# Redesigning a minibinder for a MobA-like protein

The target is a MobA-like NTP transferase domain-containing protein from Actinomycetota, and the binder is a 63-residue minibinder.

Target sequence: MSFVADTSVAIFAGGKSSRFGSPKINAKINETEFGSLIIKALKRAGFTDIALIGGDVEDSLRWGVDFIQDDYPESGPVGALLTAMKVCKTELLMTLPCDVPYIDEDTCRQLSKLGIGFDVRVARTDSAQWLCSTWRRSTCEAIEREFVSGERAIHEVIEKLNFEFVDLSSQALANINESHQLKHQPKST

Starting binder: LELTPEEVRRLAEESGYSEDDVRAVAAVMSPEGRPADMAFKDRVGAEPYRALLAMIVETVKSQ

Modelled complex:
């Protein structure tokens, strides 16, 4: 059974704008938008069921992915996660924020490999990357209970479930939220 | 912005899908959320679904 084939990917596109007044997903590295970079890595990794949660429907059309309006606007990542879970038809749901433009295909594949007996797999670099996670679809009811009770912190939801960490590249999962944080990657030869 | 009944009718005629299908795909853009399932996309596949959505977006933009 291929983890990649059993995994839908939800990119949280409704995040806070950069300090320059544009959405983070549309920030660029060498003229290529963050959203495009993330989606290219996912497609190279073999994922075919990819959606933006929130953001701009025109971006989803430009990048050839699905668009899902966030059912819980302004409710943070737990609301976006719940939105994605309610339409998910695969066994696994992987979530990514829009500020990880350096993500590569191996990181995407490794994150999808949720272990037997765990509900959630969470990326870890120097610290936990709670928004980079893969969820078993069966967790939807637990997520909804936490959301209805008022919980809005993704890590608080994860910590109430049976979760595991996977150690992944801090370079691949570098969070970029301002243009001066951008760095050229050396070309591979 | 929403499609008028006349725009729904025109999009259905131009696309070859029903008015109900046009309305179902347009609901994806609703501030109140998307339909509970993706029945249209499941029936026709991802490429035709995105093509219809693109027509709808263009129609809304030209209002």
């Amino acid at each position: 059974m291929s983890f990649v084939a059993d995994t839908s990917v939800a990119i949280f596109a409704g995040g806070k704008s950069s300090r320059f007044g544009s959405p983070k997903i549309n920030a660029k590295i060498n003229e290529t938008e963050f959203g495009s970079l993330i989606i290219k890595a996912l497609k190279r990794a073999g994922f075919t069921d990819i959606a933006l949660i929130g953001g701009d429907v025109e971006d989803s059309l430009r990048w050839g992915v699905d668009f899902i309006q966030d059912d819980y606007p302004e409710s943070g990542p737990v609301g976006a996660l719940l939105t994605a879970m309610k339409v998910c038809k695969t066994e696994l749901l992987m979530t990514l924020p829009c500020d990880v433009p350096y993500i590569d295909e191996d990181t995407c594949r490794q994150l999808s490999k949720l272990g037997i007996g765990f509900d959630v797999r969470v990326a870890r670099t120097d610290s936990a990357q709670w928004l980079c996670s893969t969820w078993r679809r069966s967790t939807c009811e637990a997520i909804e209970r936490e959301f209805v009770s008022g919980e809005r912190a993704i890590h608080e939801v994860i910590e109430k479930l049976n979760f595991e960490f996977v150690d992944l590249s801090s370079q691949a999962l570098a969070n970029i939220n301002e243009s001066h944080q951008l760095k050229h990657q050396p070309k591979s030869t | 912005l929403e499609l008028t009944p006349e725009e729904v009718r025109r999009l259905a005629e131009e696309s070859g899908y029903s008015e109900d299908d046009v309305r179902a795909v347009a609901a994806v853009m609703s501030p109140e959320g998307r339909p509970a399932d993706m029945a249209f996309k499941d029936r026709v596949g991802a490429e035709p679904y995105r093509a219809l959505l693109a027509m709808i977006v263009e129609t809304v933009k030209s209002q």

The site to watch surrounds a target strand, D66, F67 and I68, flanked by loop residues G64, V65, Q69 and D71. Target helices contribute V57, E58, L61, T83 and V87, and a loop adds K89.

Every structure here, and every gain, loss or neutral effect, is a computational estimate rather than a measurement. Each round changes the incumbent, the best design so far, and is judged against it. Residues belong to the binder unless labelled as the target's.

## Helices 3 and 4

Round 1 makes R50→A, cutting a long, charged side chain in helix 4 to a methyl group. The starting binder cannot be placed reliably on the target, so its contacts are unknown. The change is predicted to leave binding about the same. Placement stays uncertain, and the incumbent stands.

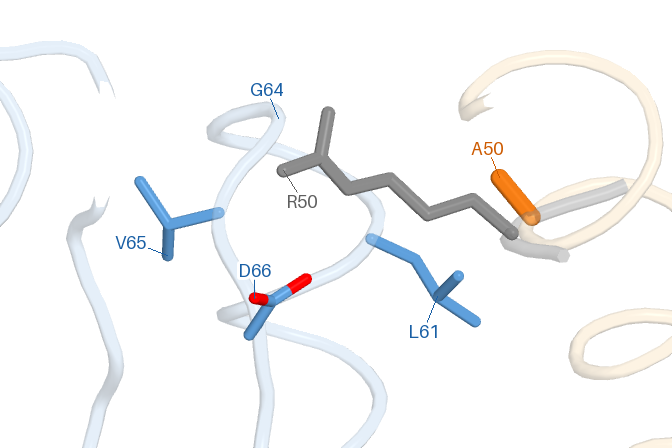
R50→A beside target L61, G64, V65 and D66, with the old side chain gray, the new one orange and target residues blue. Throughout, dashed lines are the polar contacts of just the one model drawn; the description keeps to bonds found in a majority of the models.

Round 2 tries L53→Y, replacing a helix 4 leucine, partners unknown, with a larger aromatic residue. Predicted affinity falls. No dependable pose emerges to explain why, and leucine stays.

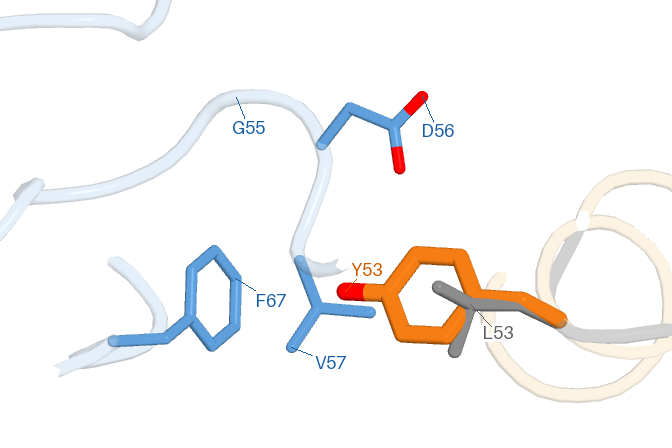
L53→Y near target G55, D56, V57 and F67, with the old binder overlaid on the new pose.

Round 3 combines R34→Y and K41→Y, exchanging two positive charges in helix 3 for aromatic rings. With this pair, modelled binding weakens. Contacts remain unknown, neither change can be singled out, and both are dropped.

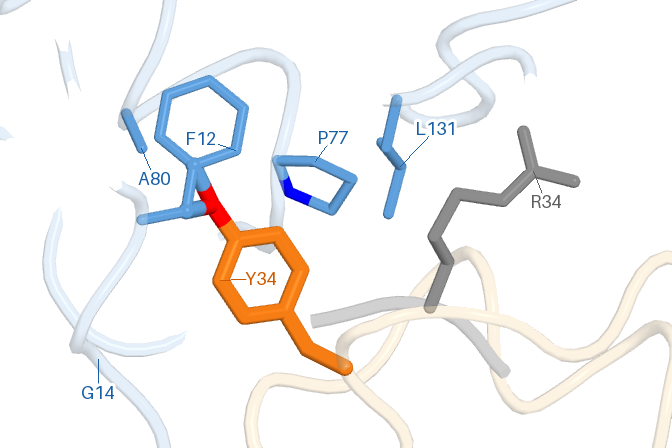
R34→Y near target F12, G14, P77, A80 and L131, with the old binder overlaid on the new pose.

Round 4 makes Y49→P in helix 4. The interface is expected to become weaker. Proline lacks the backbone NH that a helix uses for hydrogen bonding, but without a reliable pose the cause stays open.

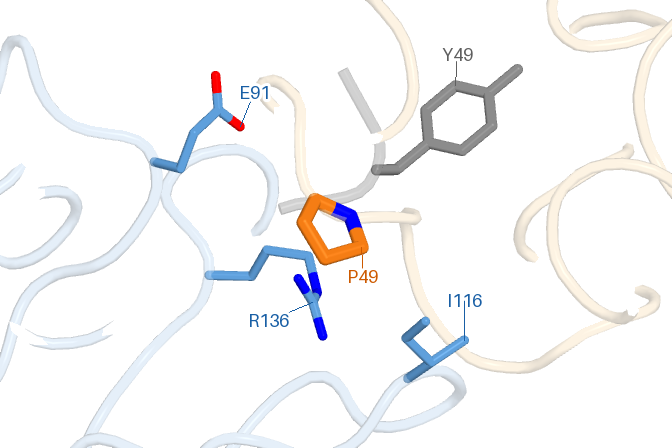
Y49→P near target E91, I116 and R136, with the old binder overlaid on the new pose.

Round 5 gives the same position a short, acidic side chain, Y49→D. This weakens predicted binding, again with no trustworthy placement. Since both replacements lose ground, the tyrosine itself may be useful, and it stays.

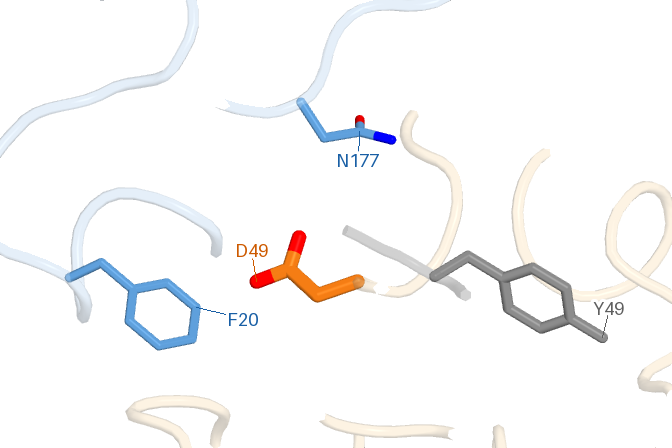
Y49→D near target F20 and N177, with the old binder overlaid on the new pose.

Round 6 tries R34→W, putting a broad, uncharged ring in helix 3. Computed affinity is essentially unchanged. There are still no dependable contacts to interpret, and the starting binder remains the incumbent.

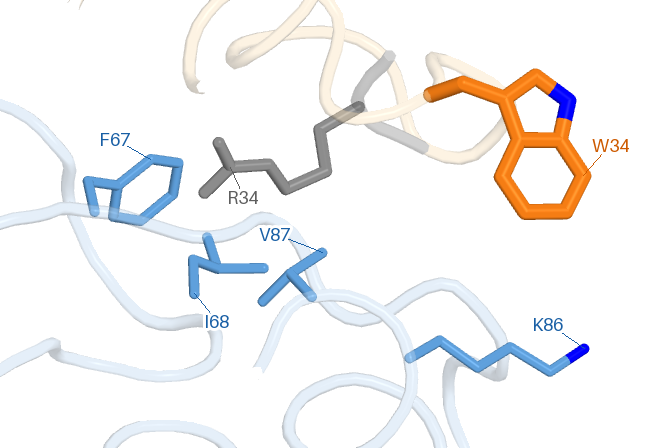
R34→W beside target F67, I68, K86 and V87.

## The binder loop and the helices that follow it

Round 7 pairs M29→E in the loop with P48→A in helix 4, where neither old residue has known partners. With these changes, predicted binding improves greatly, and both enter the incumbent.

The binder now adopts a well-defined pose. E29 grazes target V57, F67 and Q69, while A48 has no lasting contact, so direct interactions hardly explain the gain. Alanine may steady the helix, or glutamate may favor a useful loop position, but this round cannot separate the two.

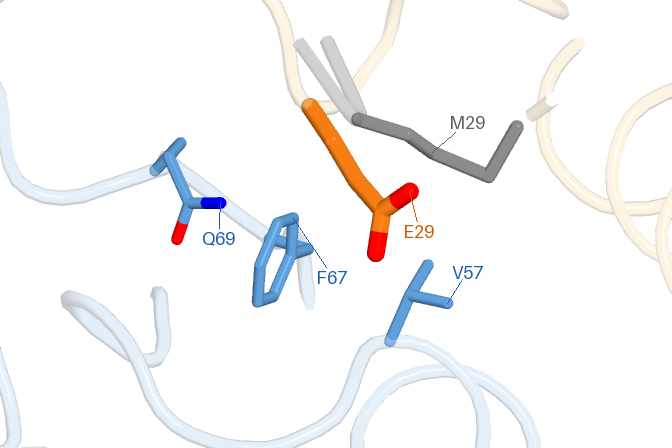
M29→E beside target V57, F67 and Q69.

Round 8 makes R50→L. The arginine lies against target L61, G64 and V65 and forms a salt bridge, a pairing of opposite charges, with target D66. The interface is expected to become much weaker, so arginine stays.

Leucine touches only target G64, and A54 loses contact with target L61. Arginine probably does two jobs, packing with its long stem and pairing with its charged tip. Its removal may have mattered little in round 1 because that binder had no settled interface to lose.

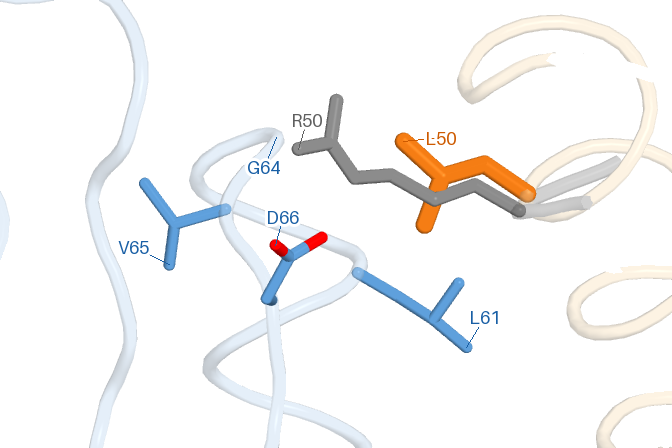
R50→L beside target L61, G64, V65 and D66.

Round 9 combines R34→K with R50→T. R34 hydrogen-bonds to the backbone of target Q69 and forms a salt bridge with target D71, while R50 makes the contacts just described. The pair weakens predicted binding and is dropped.

Lysine preserves both interactions, but threonine only brushes target L61, which A54 no longer contacts. V28 gains packing against target F67, and E29 against target V57. The contacts point toward position 50 as the cause, although neither change is isolated.

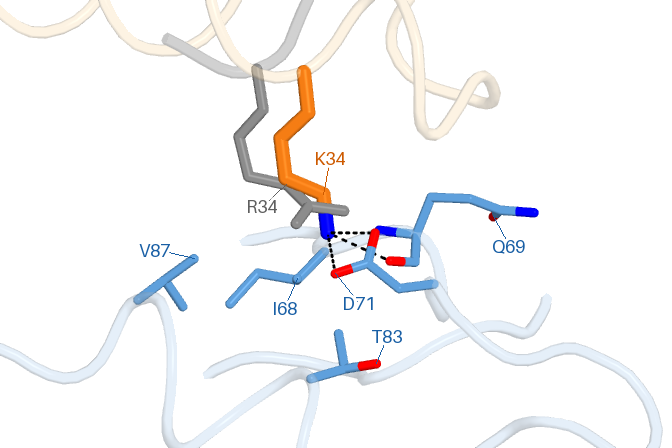
R34→K beside target I68, Q69, D71, T83 and V87.

Round 10 makes R34→V, replacing the arginine that holds target Q69 and D71. Predicted affinity drops sharply, and the incumbent stands. Valine makes no persistent contact, and R50 loses its packing against target L61. A short, nonpolar side chain presumably lacks both the reach and the chemistry for these polar partners.

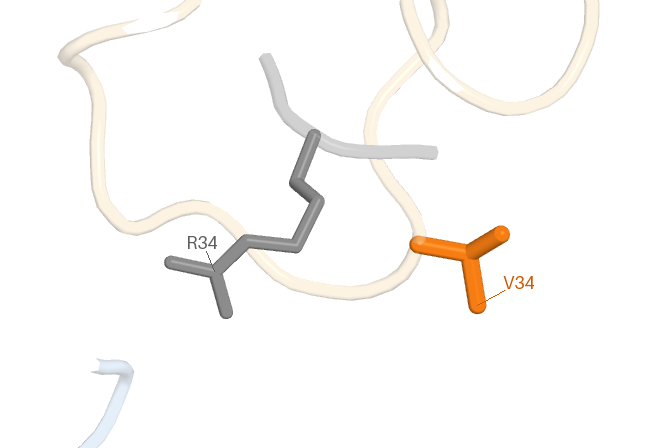
R34→V, with the old binder overlaid on the new pose and no target residue near enough to draw.

Round 11 tries E58→Q, neutralizing a helix 4 glutamate that has no stable target contact. With this change, modelled binding improves, and Q58 is carried forward. Glutamine has no stable partner either, so contacts do not explain the gain. One possibility is that a less negative binder better suits a site containing several acidic residues.

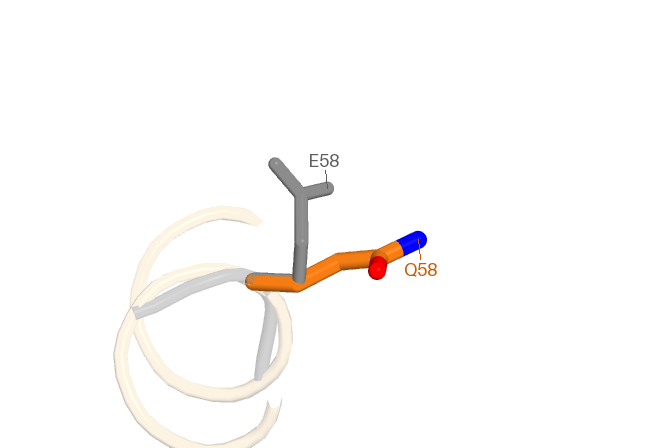
E58→Q on the binder, with no target residue near enough to draw.

## Around the target's strand

Round 12 pairs V28→M with D42→A. In the loop, V28 lightly touches target V57, F67 and Q69, while D42 in helix 3 forms a salt bridge with target K89. The interface is expected to become much weaker, and neither change is kept.

Methionine rests against target F67 and E29 settles against target Q69, but alanine loses the salt bridge. That loss may outweigh the added packing, though the larger methionine could also be responsible.

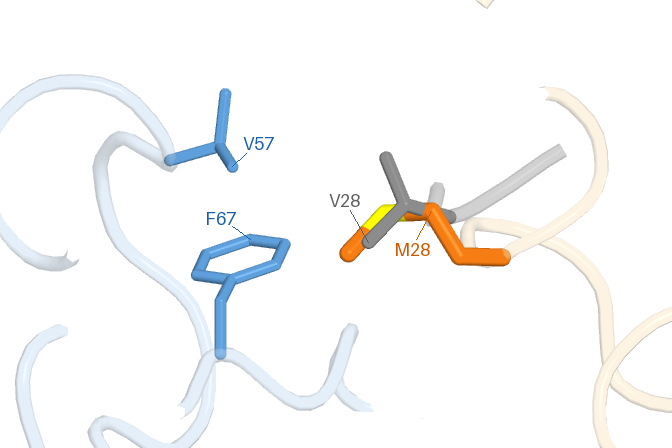
V28→M beside target V57 and F67.

Round 13 makes E29→V, where glutamate only skims target V57, F67 and Q69. This greatly weakens predicted binding, so glutamate stays. Valine packs against target V57 and F67, yet P31 loses contact with target D71, and M38 with target V87. A closer hydrophobic fit in the loop may come at the expense of how the neighboring helix sits.

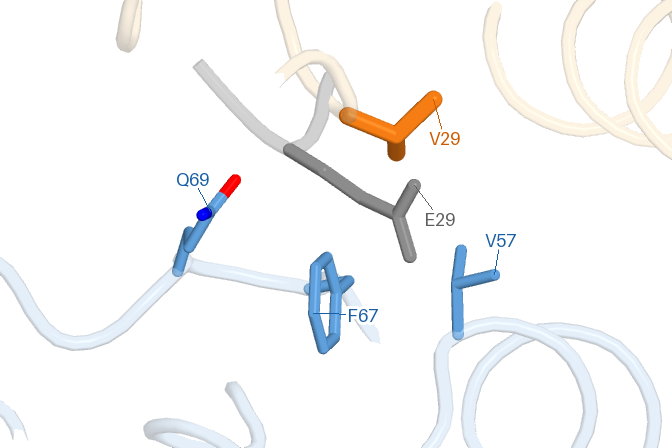
E29→V beside target V57, F67 and Q69.

Round 14 combines the same loop change, E29→V, with K41→Y. The helix 3 lysine lies against target D66 and forms a salt bridge with it. Computed affinity is greatly reduced, and the pair is dropped.

Valine again meets target V57 and F67, while tyrosine packs against target D66 with a hydrogen bond in place of the bridge. New hydrogen bonds join the A36 backbone to target D71 and Y49 to the backbone of target F67, and binder V57 meets target V57. However, R34 loses both polar interactions and P31 leaves target D71. The added contacts apparently cannot compensate, and tyrosine's own effect remains unclear.

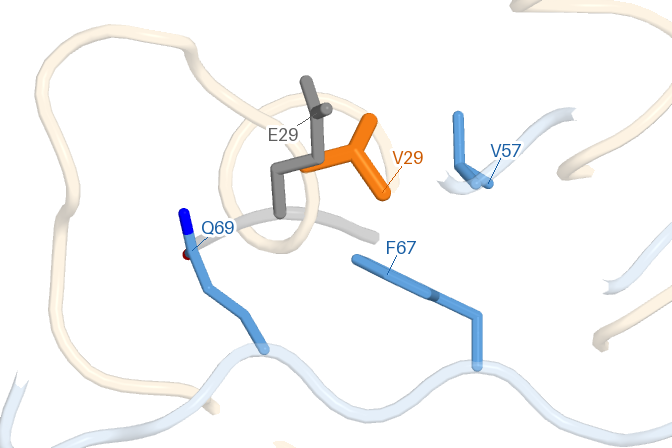
E29→V, made together with K41→Y, beside target V57, F67 and Q69.

Round 15 tries R50→N at the arginine spanning target L61, G64, V65 and D66. With this change, predicted binding weakens greatly, and arginine stays. Asparagine retains only the packing against target L61. Like leucine and threonine, it is shorter and uncharged, which suggests that this pose needs length and positive charge here.

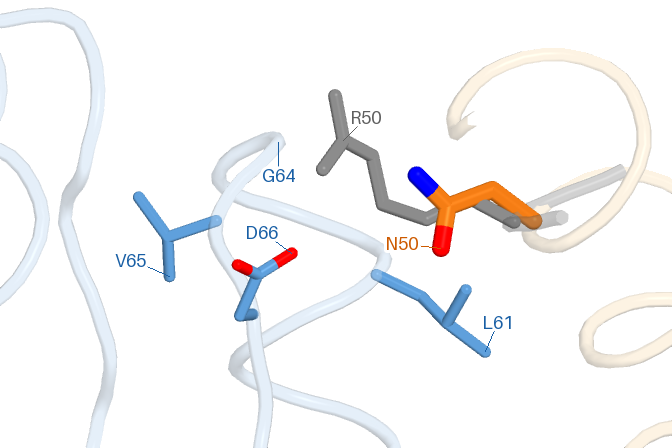
R50→N beside target L61, G64, V65 and D66.

Round 16 makes E29→Q, removing the charge beside target V57, F67 and Q69 while nearly preserving the shape. The interface is expected to become weaker, so E29 remains. Glutamine lies against target I68 instead. Since valine also loses, the negative charge may help position the loop, although no salt bridge accounts for it.

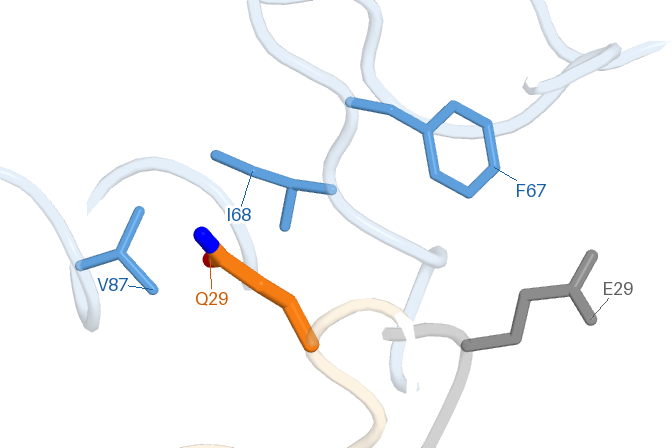
E29→Q near target F67, I68 and V87, with the old binder overlaid on the new pose.

Round 17 tries D37→Y at a helix 3 aspartate with no consistent target contact. The change strengthens predicted binding and is kept. Tyrosine just brushes target F67 and I68, while M38 loses its packing against target V87, so contacts explain little. The ring may partly cover hydrophobic surface, or losing a negative charge may help, as suggested for E58→Q.

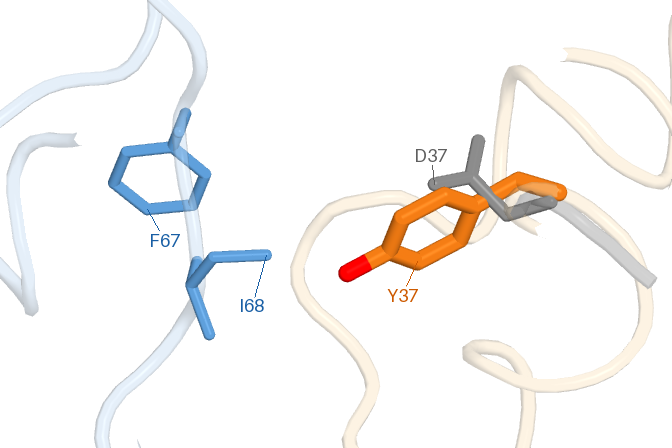
D37→Y beside target F67 and I68.

## The interface as a whole

The best design carries M29→E, D37→Y, P48→A and E58→Q. It has a confidently modelled interface and is predicted to bind far better than the start.

Final binder: LELTPEEVRRLAEESGYSEDDVRAVAAVESPEGRPAYMAFKDRVGAEAYRALLAMIVQTVKSQ

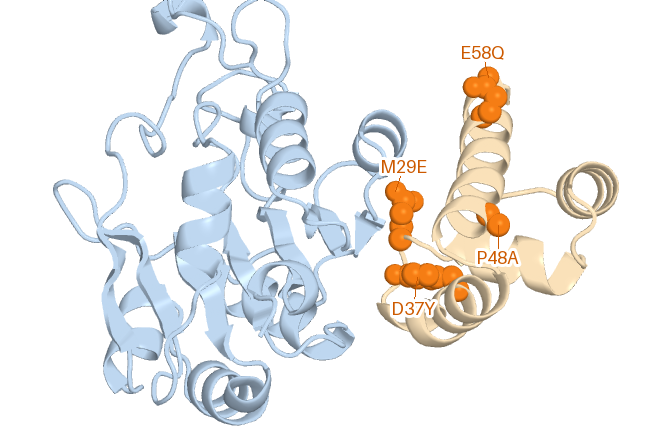
The final complex, with the target pale blue, the binder pale orange and side chains that differ from the start as orange spheres.

The predictions favor long, positive side chains facing the target's acids. R34 pairs with target D71, hydrogen-bonds to the backbone of target Q69 and rests against target V87. R50 pairs with target D66 while covering target L61, G64 and V65. Further salt bridges, none tested alone, join K41 to target D66, D42 to target K89 and K61 to target E58.

Nonpolar packing complements these charges. L53, A54 and V57 gather around target L61, L53 also meets target V57, and P31 lies against target Q69 and D71. At position 29, which now rests against target F67, the predictions prefer glutamate to valine or glutamine. They also favor tyrosine at 37 and glutamine at 58 over the original acids.

The predictions argue against short, uncharged residues at 34 or 50, and against gaining hydrophobic contact in the loop at the cost of interactions elsewhere.